Changes to an antibody Fv directed at HypA

The target was the hydrogenase maturation factor HypA from Streptomyces avermitilis.

Target sequence: MHEMSVALAVIDQVEQAAQQAGDVTAVRSVRLQVGELAGVVPDSLSFCFELACAGTVLEGADLVTEEVPGRARCAPCAREWSVGMPPRLSCPECGGARVDLLSGRELQIVSVHWEDGRTHAQTREPISEER

Starting Fv, with VH and VL each numbered sequentially: VH: QVQLVQSGAEVKKPGSSVKVSCKASGGSFPYYAIHWVRQAPGQGLEYLGYIDAGDGNTNYNEKFKGRVTITADKSTSTAYMELSSLRSEDTAVYYCARSIAVPGYDYLAYWGQGTMVTVSS VL: DVVMTQSPLSLPVTLGQPASISCRSSQSLLDEDGRTLLYWFQQRPGQSPRRLIYKASFRDSGVPDRFSGSGSGTDFTLKISRVEAEDVGVYYCMQSIQLPITFGQGTKLEIK

This is the structural model for those sequences.
């Protein structure tokens, strides 16, 4: 259900943008950044998106997901590393757990392409998992 | 394309029960809620209730006072509506309709063709 | 239960002219997420209902742009900018803010 809630939130944001634009008759694609630490399985998200788009202005739209790798920085050491899956959240140099995540929690719309032939870049806002 | 195909017309006597089926195509049945709505001849639409096809949870319109039972079979992607203690007032076309099992989305976007149930005295 | 009241109940219209159908709810249909849970359906003679509008103002896929929905809170309108012969049928508003789902009485659109 997590991916279904995310898919519905994406659809809501795209619908609001399309309504504000005023002349959209169909959405063709949605480009979404998905961090590897966002807790979202991209294949499951694409599946839920297809289901949730039925009957809407997004029906038949492609969801293009861009994976963003998880990266961290040690606060004391300033060392950076790729955290991977399962995430390695201890500094590989000092072993400390005081780390900052630099990337990997992204869940945001990058762009939307719709029927009028124009590509509309969306404000990068985090997807709310509200429902 | 999503299609909901319902069972054929029924003629019933007062006091009996009817069970109408609704087979969903297009896959992913456990992600849907199946709703039942009826329409008496020449009248408007009246809601009966739904089943969440994923977890089996149901909600029934209290107007029917426990006469309605809605079930689902995941293996056949089919929902059923059973109405008991039939009265002549239950003569209607019975529709199934689909939503995603999340309120406010895809609500009743797709409907079955309807099943006429005639209750003759 | 949320009462949905449509007007008019009968709407004869000349081909090519606009039509407007009102729906009023007994309580606000705005949910906590800012969505208005109001829908419009068309039922052509002998057919199942077909959803035209969801969330008060969004047109379903494949619905002609001559159909538009507007309104908020408790007062909603379905407009057809130019009525065509295929638009004959009964139109219903519906709410999903509260169970049981309820419908308006229906508006029968006819060509004069």
């Amino acid at each position: 259900m997590h991916e279904m809630s995310v898919a519905l939130a994406v659809i809501d944001q795209v619908e609001q943008a399309a309504q504000q634009a005023g002349d959209v008759t169909a959405v063709r694609s949605v480009r979404l950044q998905v961090g590897e630490l966002a807790g979202v399985v991209p294949d499951s998200l694409s599946f839920c998106f297809e289901l949730a788009c039925a009957g809407t202005v997004l029906e038949g739209a492609d969801l293009v997901t861009e994976e963003v790798p998880g990266r961290a920085r040690c606060a004391p050491c300033a060392r950076e590393w790729s955290v991977g899956m399962p995430p390695r959240l201890s500094c590989p140099e000092c072993g400390g757990a005081r780390v900052d995540l630099l990337s990997g929690r992204e869940l945001q719309i990058v762009s939307v392409h719709w029927e009028d032939g124009r590509t509309h870049a969306q404000t990068r806002e985090p997807i709310s998992e509200e429902r | 394309q999503v299609q909901l195909v319902q069972s054929g017309a029924e003629v019933k006597k007062p006091g009996s029960s009817v069970k109408v089926s609704c087979k969903a195509s297009g896959g992913s049945f456990p992600y849907y809620a199946i709703h039942w709505v009826r329409q008496a001849p020449g009248q408007g639409l009246e809601y009966l209730g739904y089943i969440d096809a994923g977890d089996g949870n149901t909600n029934y319109n209290e107007k029917f006072k426990g006469r309605v039972t809605i079930t689902a079979d995941k293996s056949t992607s089919t929902a059923y509506m059973e109405l008991s203690s039939l009265r002549s007032e239950d003569t209607a076309v019975y529709y199934c309709a689909r939503s995603i099992a999340v309120p406010g989305y895809d609500y009743l976007a797709y409907w079955g063709q309807g099943t006429m149930v005639t209750v003759s005295s | 239960d949320v009462v949905m009241t449509q007007s008019p109940l009968s709407l004869p219209v000349t081909l090519g002219q606009p039509a407007s159908i009102s729906c009023r709810s007994s309580q606000s249909l705005l949910d906590e997420d800012g969505r208005t849970l109001l829908y419009w359906f068309q039922q052509r003679p002998g057919q199942s209902p077909r959803r035209l509008i969801y969330k008060a103002s969004f047109r379903d896929s494949g619905v002609p742009d001559r159909f538009s929905g507007s309104g908020s809170g408790t007062d909603f309108t379905l407009k057809i900018s130019r009525v065509e012969a295929e638009d004959v049928g009964v139109y219903y508003c519906m709410q999903s803010i509260q169970l049981p789902i309820t419908f308006g009485q229906g508006t029968k659109l006819e060509i004069k």

All structures and binding outcomes here were computed predictions, and none was measured.

The first mutant, VL p.Asp33Tyr, maintained the predicted affinity of the starting design. In CDR-L1, the aspartate had only grazed target Glu130 and Arg131, and the tyrosine only grazed Arg131. A salt bridge appeared elsewhere, between VL Asp65 and target Arg118, without evident benefit. The larger ring apparently found little to rest against, and the starting design remained the incumbent.

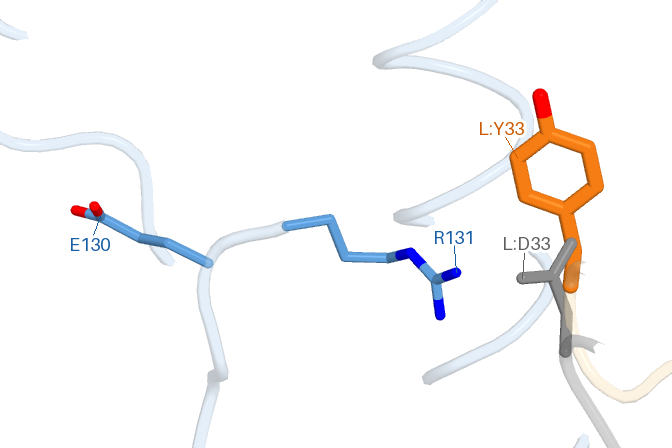
VL p.Asp33Tyr is shown with target Glu130 and Arg131, the old side chain in gray, the new in orange and target residues in blue. Dashes in these pictures mark polar contacts in a single prediction; only those that persist from model to model count as bonds in the text.

For VH p.Pro103Leu + VL p.Arg35Ser, the prediction was much weaker binding than the incumbent's. VH Pro103 in CDR-H3 had made no consistent contact, whereas VL Arg35 in CDR-L1 had formed a salt bridge with target Asp12. The mutant could not be placed reliably on HypA and was dropped. Loss of the charge pair, a loop loosened by removing proline, or both could have been responsible.

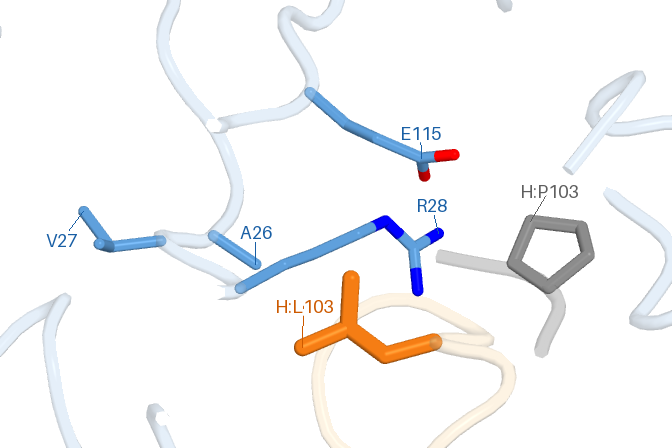
VH p.Pro103Leu is shown with target Ala26, Val27, Arg28 and Glu115, the old binder superimposed on the new pose.

Predicted binding after VL p.Arg35Ser alone was weaker. Serine has neither the reach nor the charge to replace the salt bridge to target Asp12, and the placement of the Fv was again uncertain. The loss was smaller than in the double mutant, suggesting that replacing VH Pro103 had added to the damage. The arginine stayed.

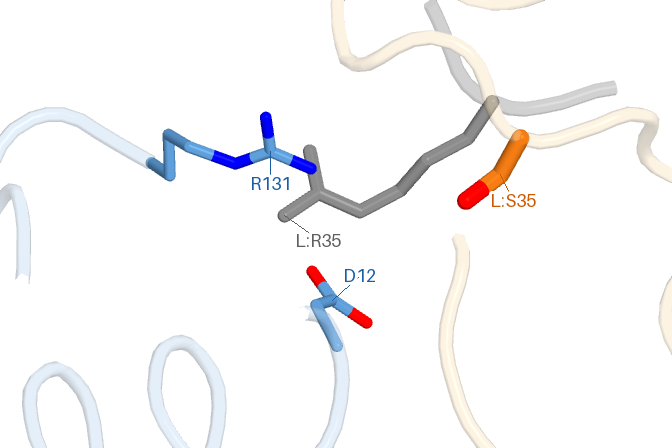
VL p.Arg35Ser is shown with target Asp12 and Arg131.

The modelled grip of the VL p.Asp60Ser mutant on the target tightened. Both the old and new CDR-L2 residues merely brushed Gly55 in a target loop, so the contacts did not explain the gain. Possibly a carboxylate was costly there, close to backbone oxygens in a loop that also carried target Glu59. This mutant became the incumbent.

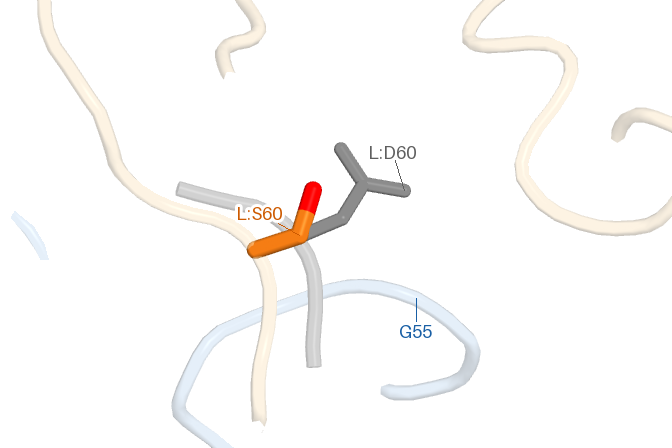
VL p.Asp60Ser is shown with target Gly55.

For predicted binding, VH p.Val102Met + VL p.Tyr54Thr was inconsequential. In CDR-H3, methionine kept the valine's contact with target Leu8 and also reached Met4 and Ser5. In the VL framework, threonine gave up the tyrosine's hydrogen bond to target Glu15 and its packing against Glu15 and Thr56. A gain at one site may have offset a loss at the other, but neither change was tested alone. Neither was kept.

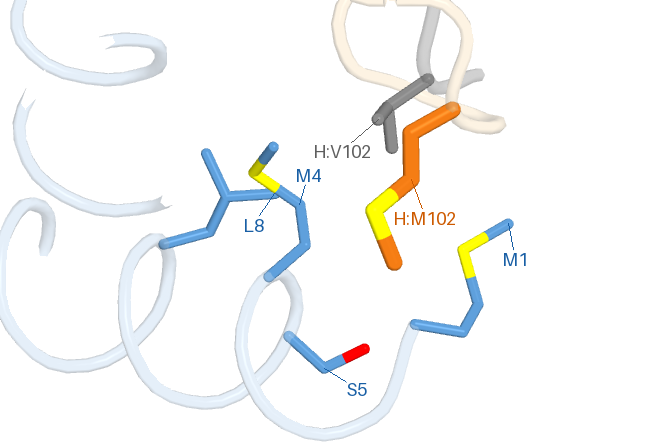
VH p.Val102Met is shown with target Met1, Met4, Ser5 and Leu8.

Relative to the incumbent, VL p.Tyr54Asn + VL p.Lys55Tyr was predicted to disfavor complex formation strongly. VL Tyr54 had hydrogen-bonded to target Glu15, and VL Lys55 in CDR-L2 had formed salt bridges with target Asp12 and Glu15. No dependable arrangement of the mutant complex emerged. Since the previous mutant had tolerated losing the tyrosine, suspicion fell on removing the positive charge beside this acidic helix, although that change was not isolated. The incumbent stood.

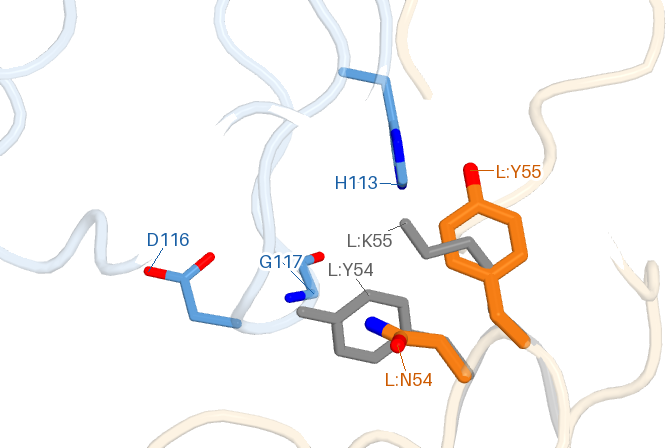
VL p.Tyr54Asn + VL p.Lys55Tyr is shown with target His113, Asp116 and Gly117, the old binder superimposed on the new pose.

The predicted affinity of the VH p.Ser28Lys + VL p.Asp33Asn mutant increased. In CDR-H1, the serine had touched only target Leu51, while the lysine lay against Phe47 and Leu51 and formed a salt bridge with Glu50. Its hydrocarbon stem and charged tip suited a hydrophobic patch bordered by an acid. VL Asp33 had sat near the like charge of target Glu130 in the incumbent, and neutral asparagine packed against that residue instead. Either change could have supplied the gain, and both were carried forward.

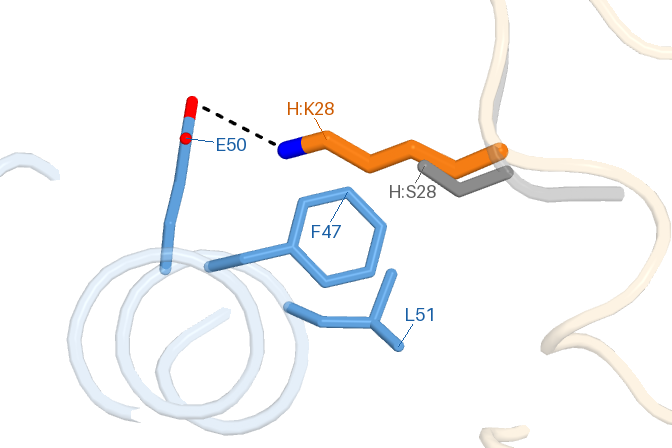
VH p.Ser28Lys is shown with target Phe47, Glu50 and Leu51.

For VH p.Lys28Phe + VH p.Leu108Gly + VL p.Phe58Tyr, the prediction was essentially unchanged binding. VH Phe28 retained contact with target Phe47 but lost Leu51 and the Glu50 salt bridge. VH position 108 in CDR-H3 made no lasting contact with either side chain, and VL Tyr58 in CDR-L2 covered target Glu15 and Gln19 as phenylalanine had. Nearby packing shifted, with VH Tyr31 gaining target Met4 and Cys48, which may have compensated. The incumbent was retained.

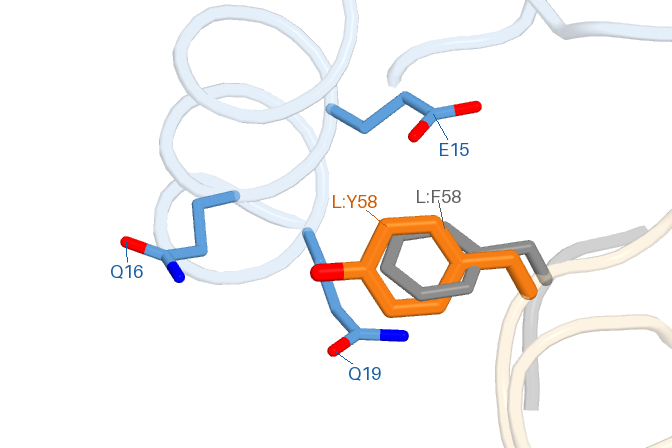
VL p.Phe58Tyr is shown with target Glu15, Gln16 and Gln19.

Computed binding after VL p.Ser60Phe was stronger. Where serine had scarcely reached target Gly55, the phenyl ring packed against it. Glycine leaves its backbone exposed, which plausibly offered a good seat for a flat ring. VL Arg51 also exchanged a hydrogen bond to that backbone for a salt bridge with target Glu59, while VH Ile100 gained contact with target Met4 and VH Tyr107 with target Thr56. This mutant became the incumbent.

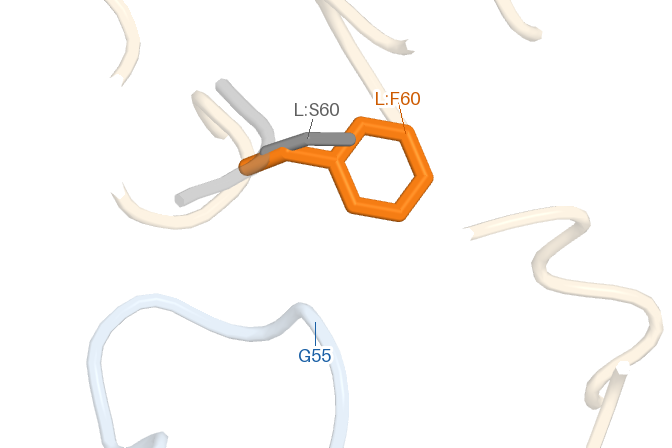
VL p.Ser60Phe is shown with target Gly55.

The modelled grip of the VH p.Tyr105Leu mutant neither tightened nor loosened. Leucine preserved this CDR-H3 position's packing against target Leu8 but lost the tyrosine's hydrogen bond to target Glu130. That bond had gone to target Asp12 in the starting design, so the hydroxyl seemed to have no fixed partner and to matter less than the hydrophobic contact. The change was not kept.

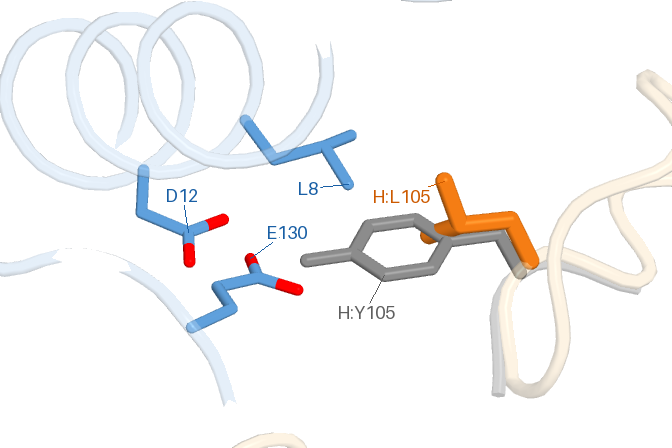
VH p.Tyr105Leu is shown with target Leu8, Asp12 and Glu130.

For predicted binding, VH p.Lys28Leu + VH p.Ile100Tyr + VL p.Arg35Lys was very harmful. VH Leu28 held on to target Leu51 but lost Phe47 and Glu50. In CDR-H3, VH Ile100 had fitted against target Met4, Leu51 and Ala52, and the bulkier tyrosine no longer touched Ala52. VL Arg35, paired with target Glu130 in the incumbent, gave way to a lysine near the positive charge of target Arg131. VL Ser61 also lost its hydrogen bonds to target Gly55 and Glu59. Poor fit and repulsion were both plausible, but no single change could be blamed. The mutant was discarded.

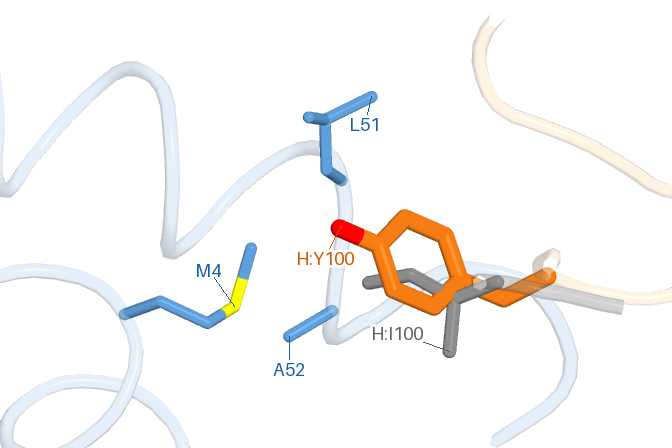
VH p.Ile100Tyr is shown with target Met4, Leu51 and Ala52.

Relative to the incumbent, VH p.Ala101Gly + VH p.Tyr107Leu + VH p.Ala109Leu was predicted to favor complex formation. All lay in CDR-H3. VH position 101 stayed out of regular contact, and VH Leu107 gave up the tyrosine's packing against target Thr56. VH Leu109 settled against target Ala54 and Gly55, where alanine had only skimmed Gly55, and VH Val102 gained target Met4. The added nonpolar contact may have outweighed the losses, which included the salt bridge from VL Arg51 to target Glu59. The changes were carried forward together, their separate contributions unknown.

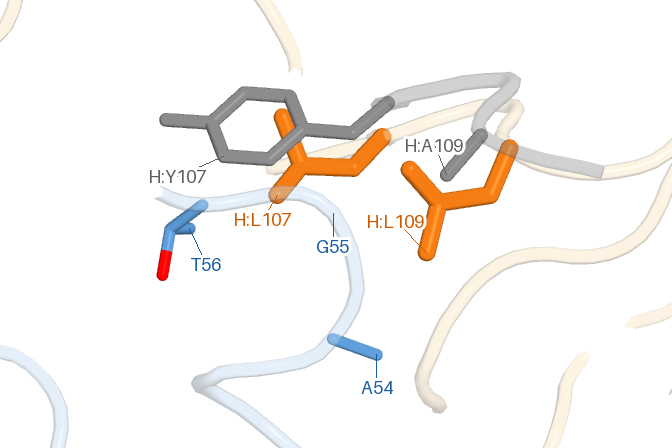
VH p.Ala109Leu + VH p.Tyr107Leu is shown with target Ala54, Gly55 and Thr56.

The VH p.Lys28Ile mutant's predicted affinity was maintained. Isoleucine touched target Phe47 but lost Leu51 and the salt bridge to Glu50. That charge pair therefore appeared dispensable in this background, perhaps because water competes well for salt bridges at an interface's edge. The incumbent kept its lysine.

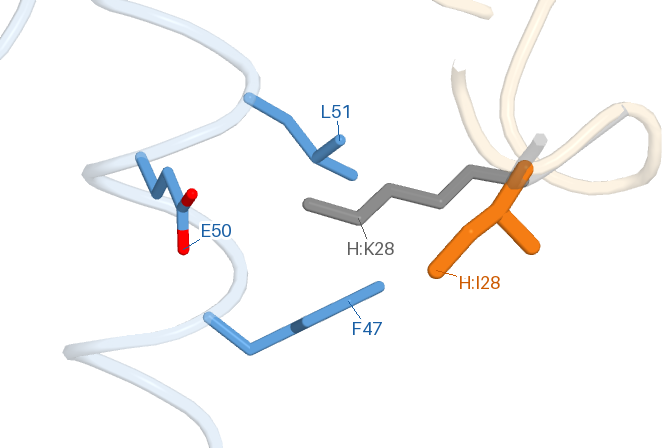
VH p.Lys28Ile is shown with target Phe47, Glu50 and Leu51.

For VL p.Phe58Ile, the prediction was weaker binding. The phenyl ring had spanned target Glu15 and Gln19, a helical turn apart, whereas isoleucine reached only Glu15. VL Ser61 also lost its hydrogen bond to target Glu59, and new contacts with target Glu130 and Arg131 did not make up the difference. A broad ring seemed to cover this helix better than a branched side chain, and phenylalanine stayed.

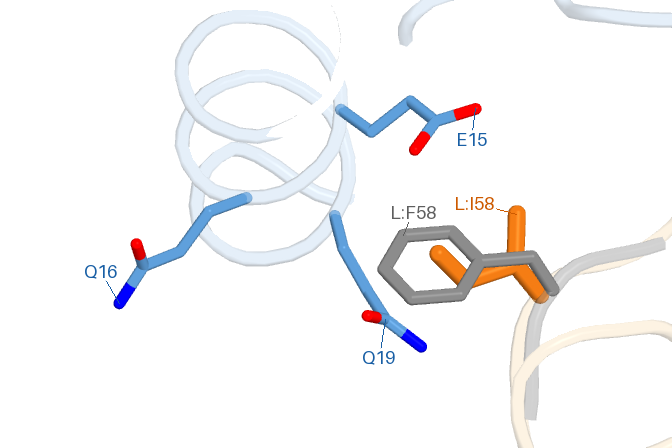
VL p.Phe58Ile is shown with target Glu15, Gln16 and Gln19.

Computed binding after VH p.Lys28Ile + VL p.Phe58Tyr was about the same. VH Ile28 this time contacted both target Phe47 and Leu51, again without the salt bridge. VL Tyr58 preserved the ring's packing against target Glu15 and Gln19 and added a hydrogen bond to Gln19. Since the isoleucine alone had been neutral, the extra hydroxyl apparently contributed little. Neither change was adopted.

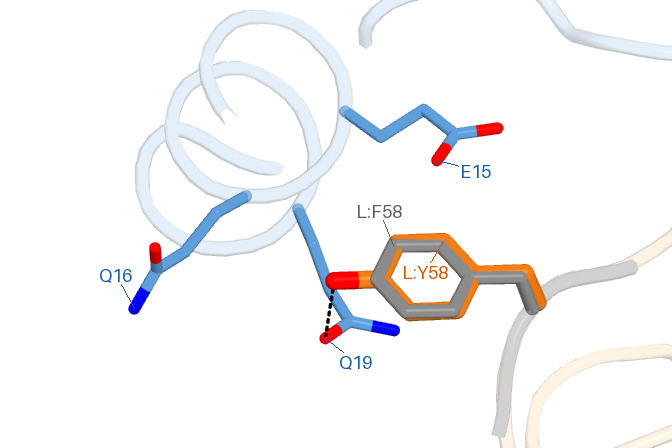
VL p.Phe58Tyr is shown with target Glu15, Gln16 and Gln19.

The modelled grip of the VL p.Ser61Gln mutant held steady. This CDR-L2 residue kept its packing and its backbone-to-backbone hydrogen bond with target Gly55, but lost the serine's side-chain bonds to target Gly55 and Glu59. The main-chain contact may have been the more important part, although new hydrogen bonds from VL Asn33 to target Glu130 and Arg131 could have masked a cost. Serine was retained.

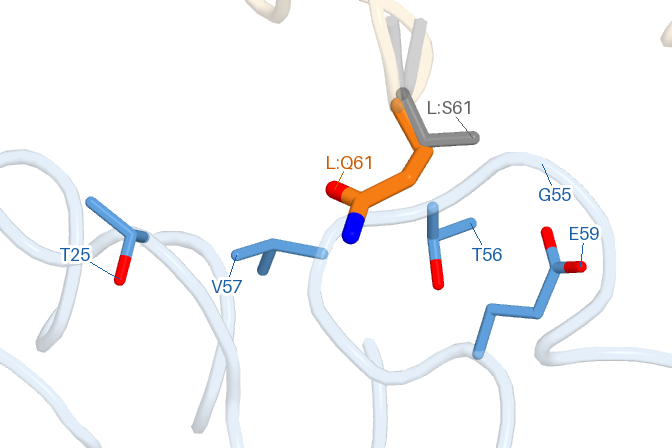
VL p.Ser61Gln is shown with target Thr25, Gly55, Thr56, Val57 and Glu59.

For predicted binding, VL p.Thr36Ile + VL p.Phe60Asp was severely harmful. VL position 36 in CDR-L1 had no persistent contact before or after, while VL Asp60 hardly reached target Gly55, which the ring had covered. Elsewhere, VH Lys28 lost target Glu50, VH Tyr32 lost target Leu51 and VH Val102 lost target Met4, suggesting a wider shift of the interface. The incumbent stood.

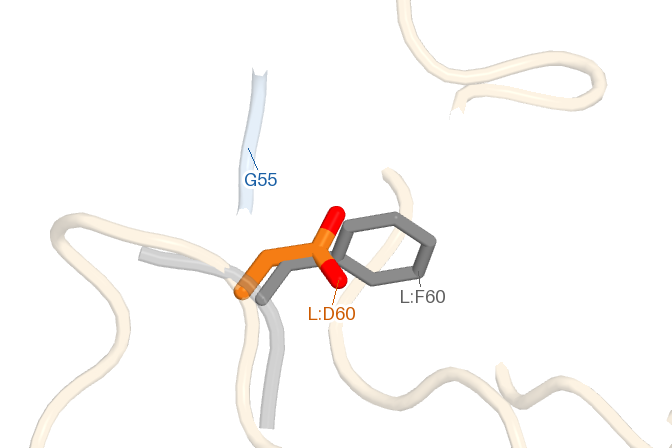
VL p.Phe60Asp is shown with target Gly55.

Relative to the incumbent, VL p.Phe60Asp alone was predicted to disfavor complex formation strongly. Packing against target Gly55 again dwindled, and VH contacts with target Glu50, Leu51 and Ala52 were lost. The aspartate was thus sufficient for a large loss without the change at VL position 36. This agreed with the earlier order of phenylalanine over serine over aspartate, probably reflecting both useful ring packing and an unwelcome charge. The change was rejected.

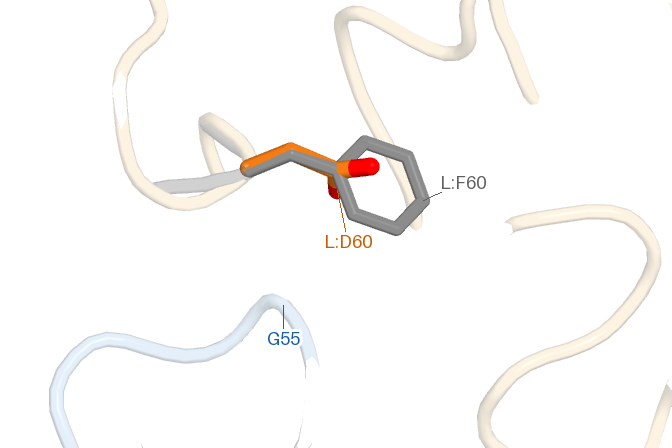
VL p.Phe60Asp is shown beside Gly55 of the target.

The best design overall was the last incumbent, carrying VH p.Ser28Lys + VH p.Ala101Gly + VH p.Tyr107Leu + VH p.Ala109Leu + VL p.Asp33Asn + VL p.Asp60Phe. It was predicted to bind far better than the starting Fv, and its interface was modelled with confidence.

Final sequence: VH: QVQLVQSGAEVKKPGSSVKVSCKASGGKFPYYAIHWVRQAPGQGLEYLGYIDAGDGNTNYNEKFKGRVTITADKSTSTAYMELSSLRSEDTAVYYCARSIGVPGYDLLLYWGQGTMVTVSS VL: DVVMTQSPLSLPVTLGQPASISCRSSQSLLDENGRTLLYWFQQRPGQSPRRLIYKASFRFSGVPDRFSGSGSGTDFTLKISRVEAEDVGVYYCMQSIQLPITFGQGTKLEIK

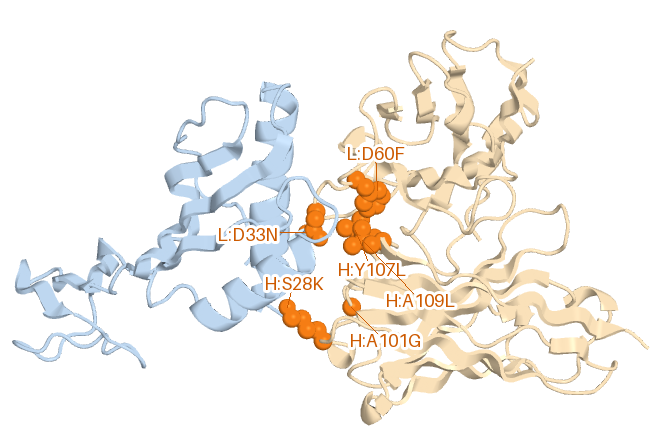
The whole final complex is shown with the target in pale blue, the binder in pale orange and side chains that differ from the start as orange spheres.

The predictions favored a binder that met the target's acidic helix with positive charge and aromatic rings: VL Arg35 and VL Lys55 near target Asp12 and Glu15, VL Tyr54 alongside them, and phenylalanine or tyrosine at VL position 58 across target Glu15 and Gln19. At the target's Ala54 and Gly55, they favored nonpolar cover, most clearly from VL Phe60, together with a backbone hydrogen bond from VL position 61. VH Leu109 added to that cover, though it was tested only with other changes.

On the hydrophobic surface formed by target Met4, Leu8, Phe47, Leu51 and Ala52, the favored design placed VH Tyr31, Tyr32, Ile100 and Val102. Tyrosine or leucine served at VH position 105, and lysine or isoleucine at VH position 28. The predictions argued against aspartate at VL position 60, serine at VL position 35 and isoleucine at VL position 58. With less certainty, because the changes came in groups, they also discouraged replacing VL Lys55 or VH Pro103 and enlarging VH Ile100.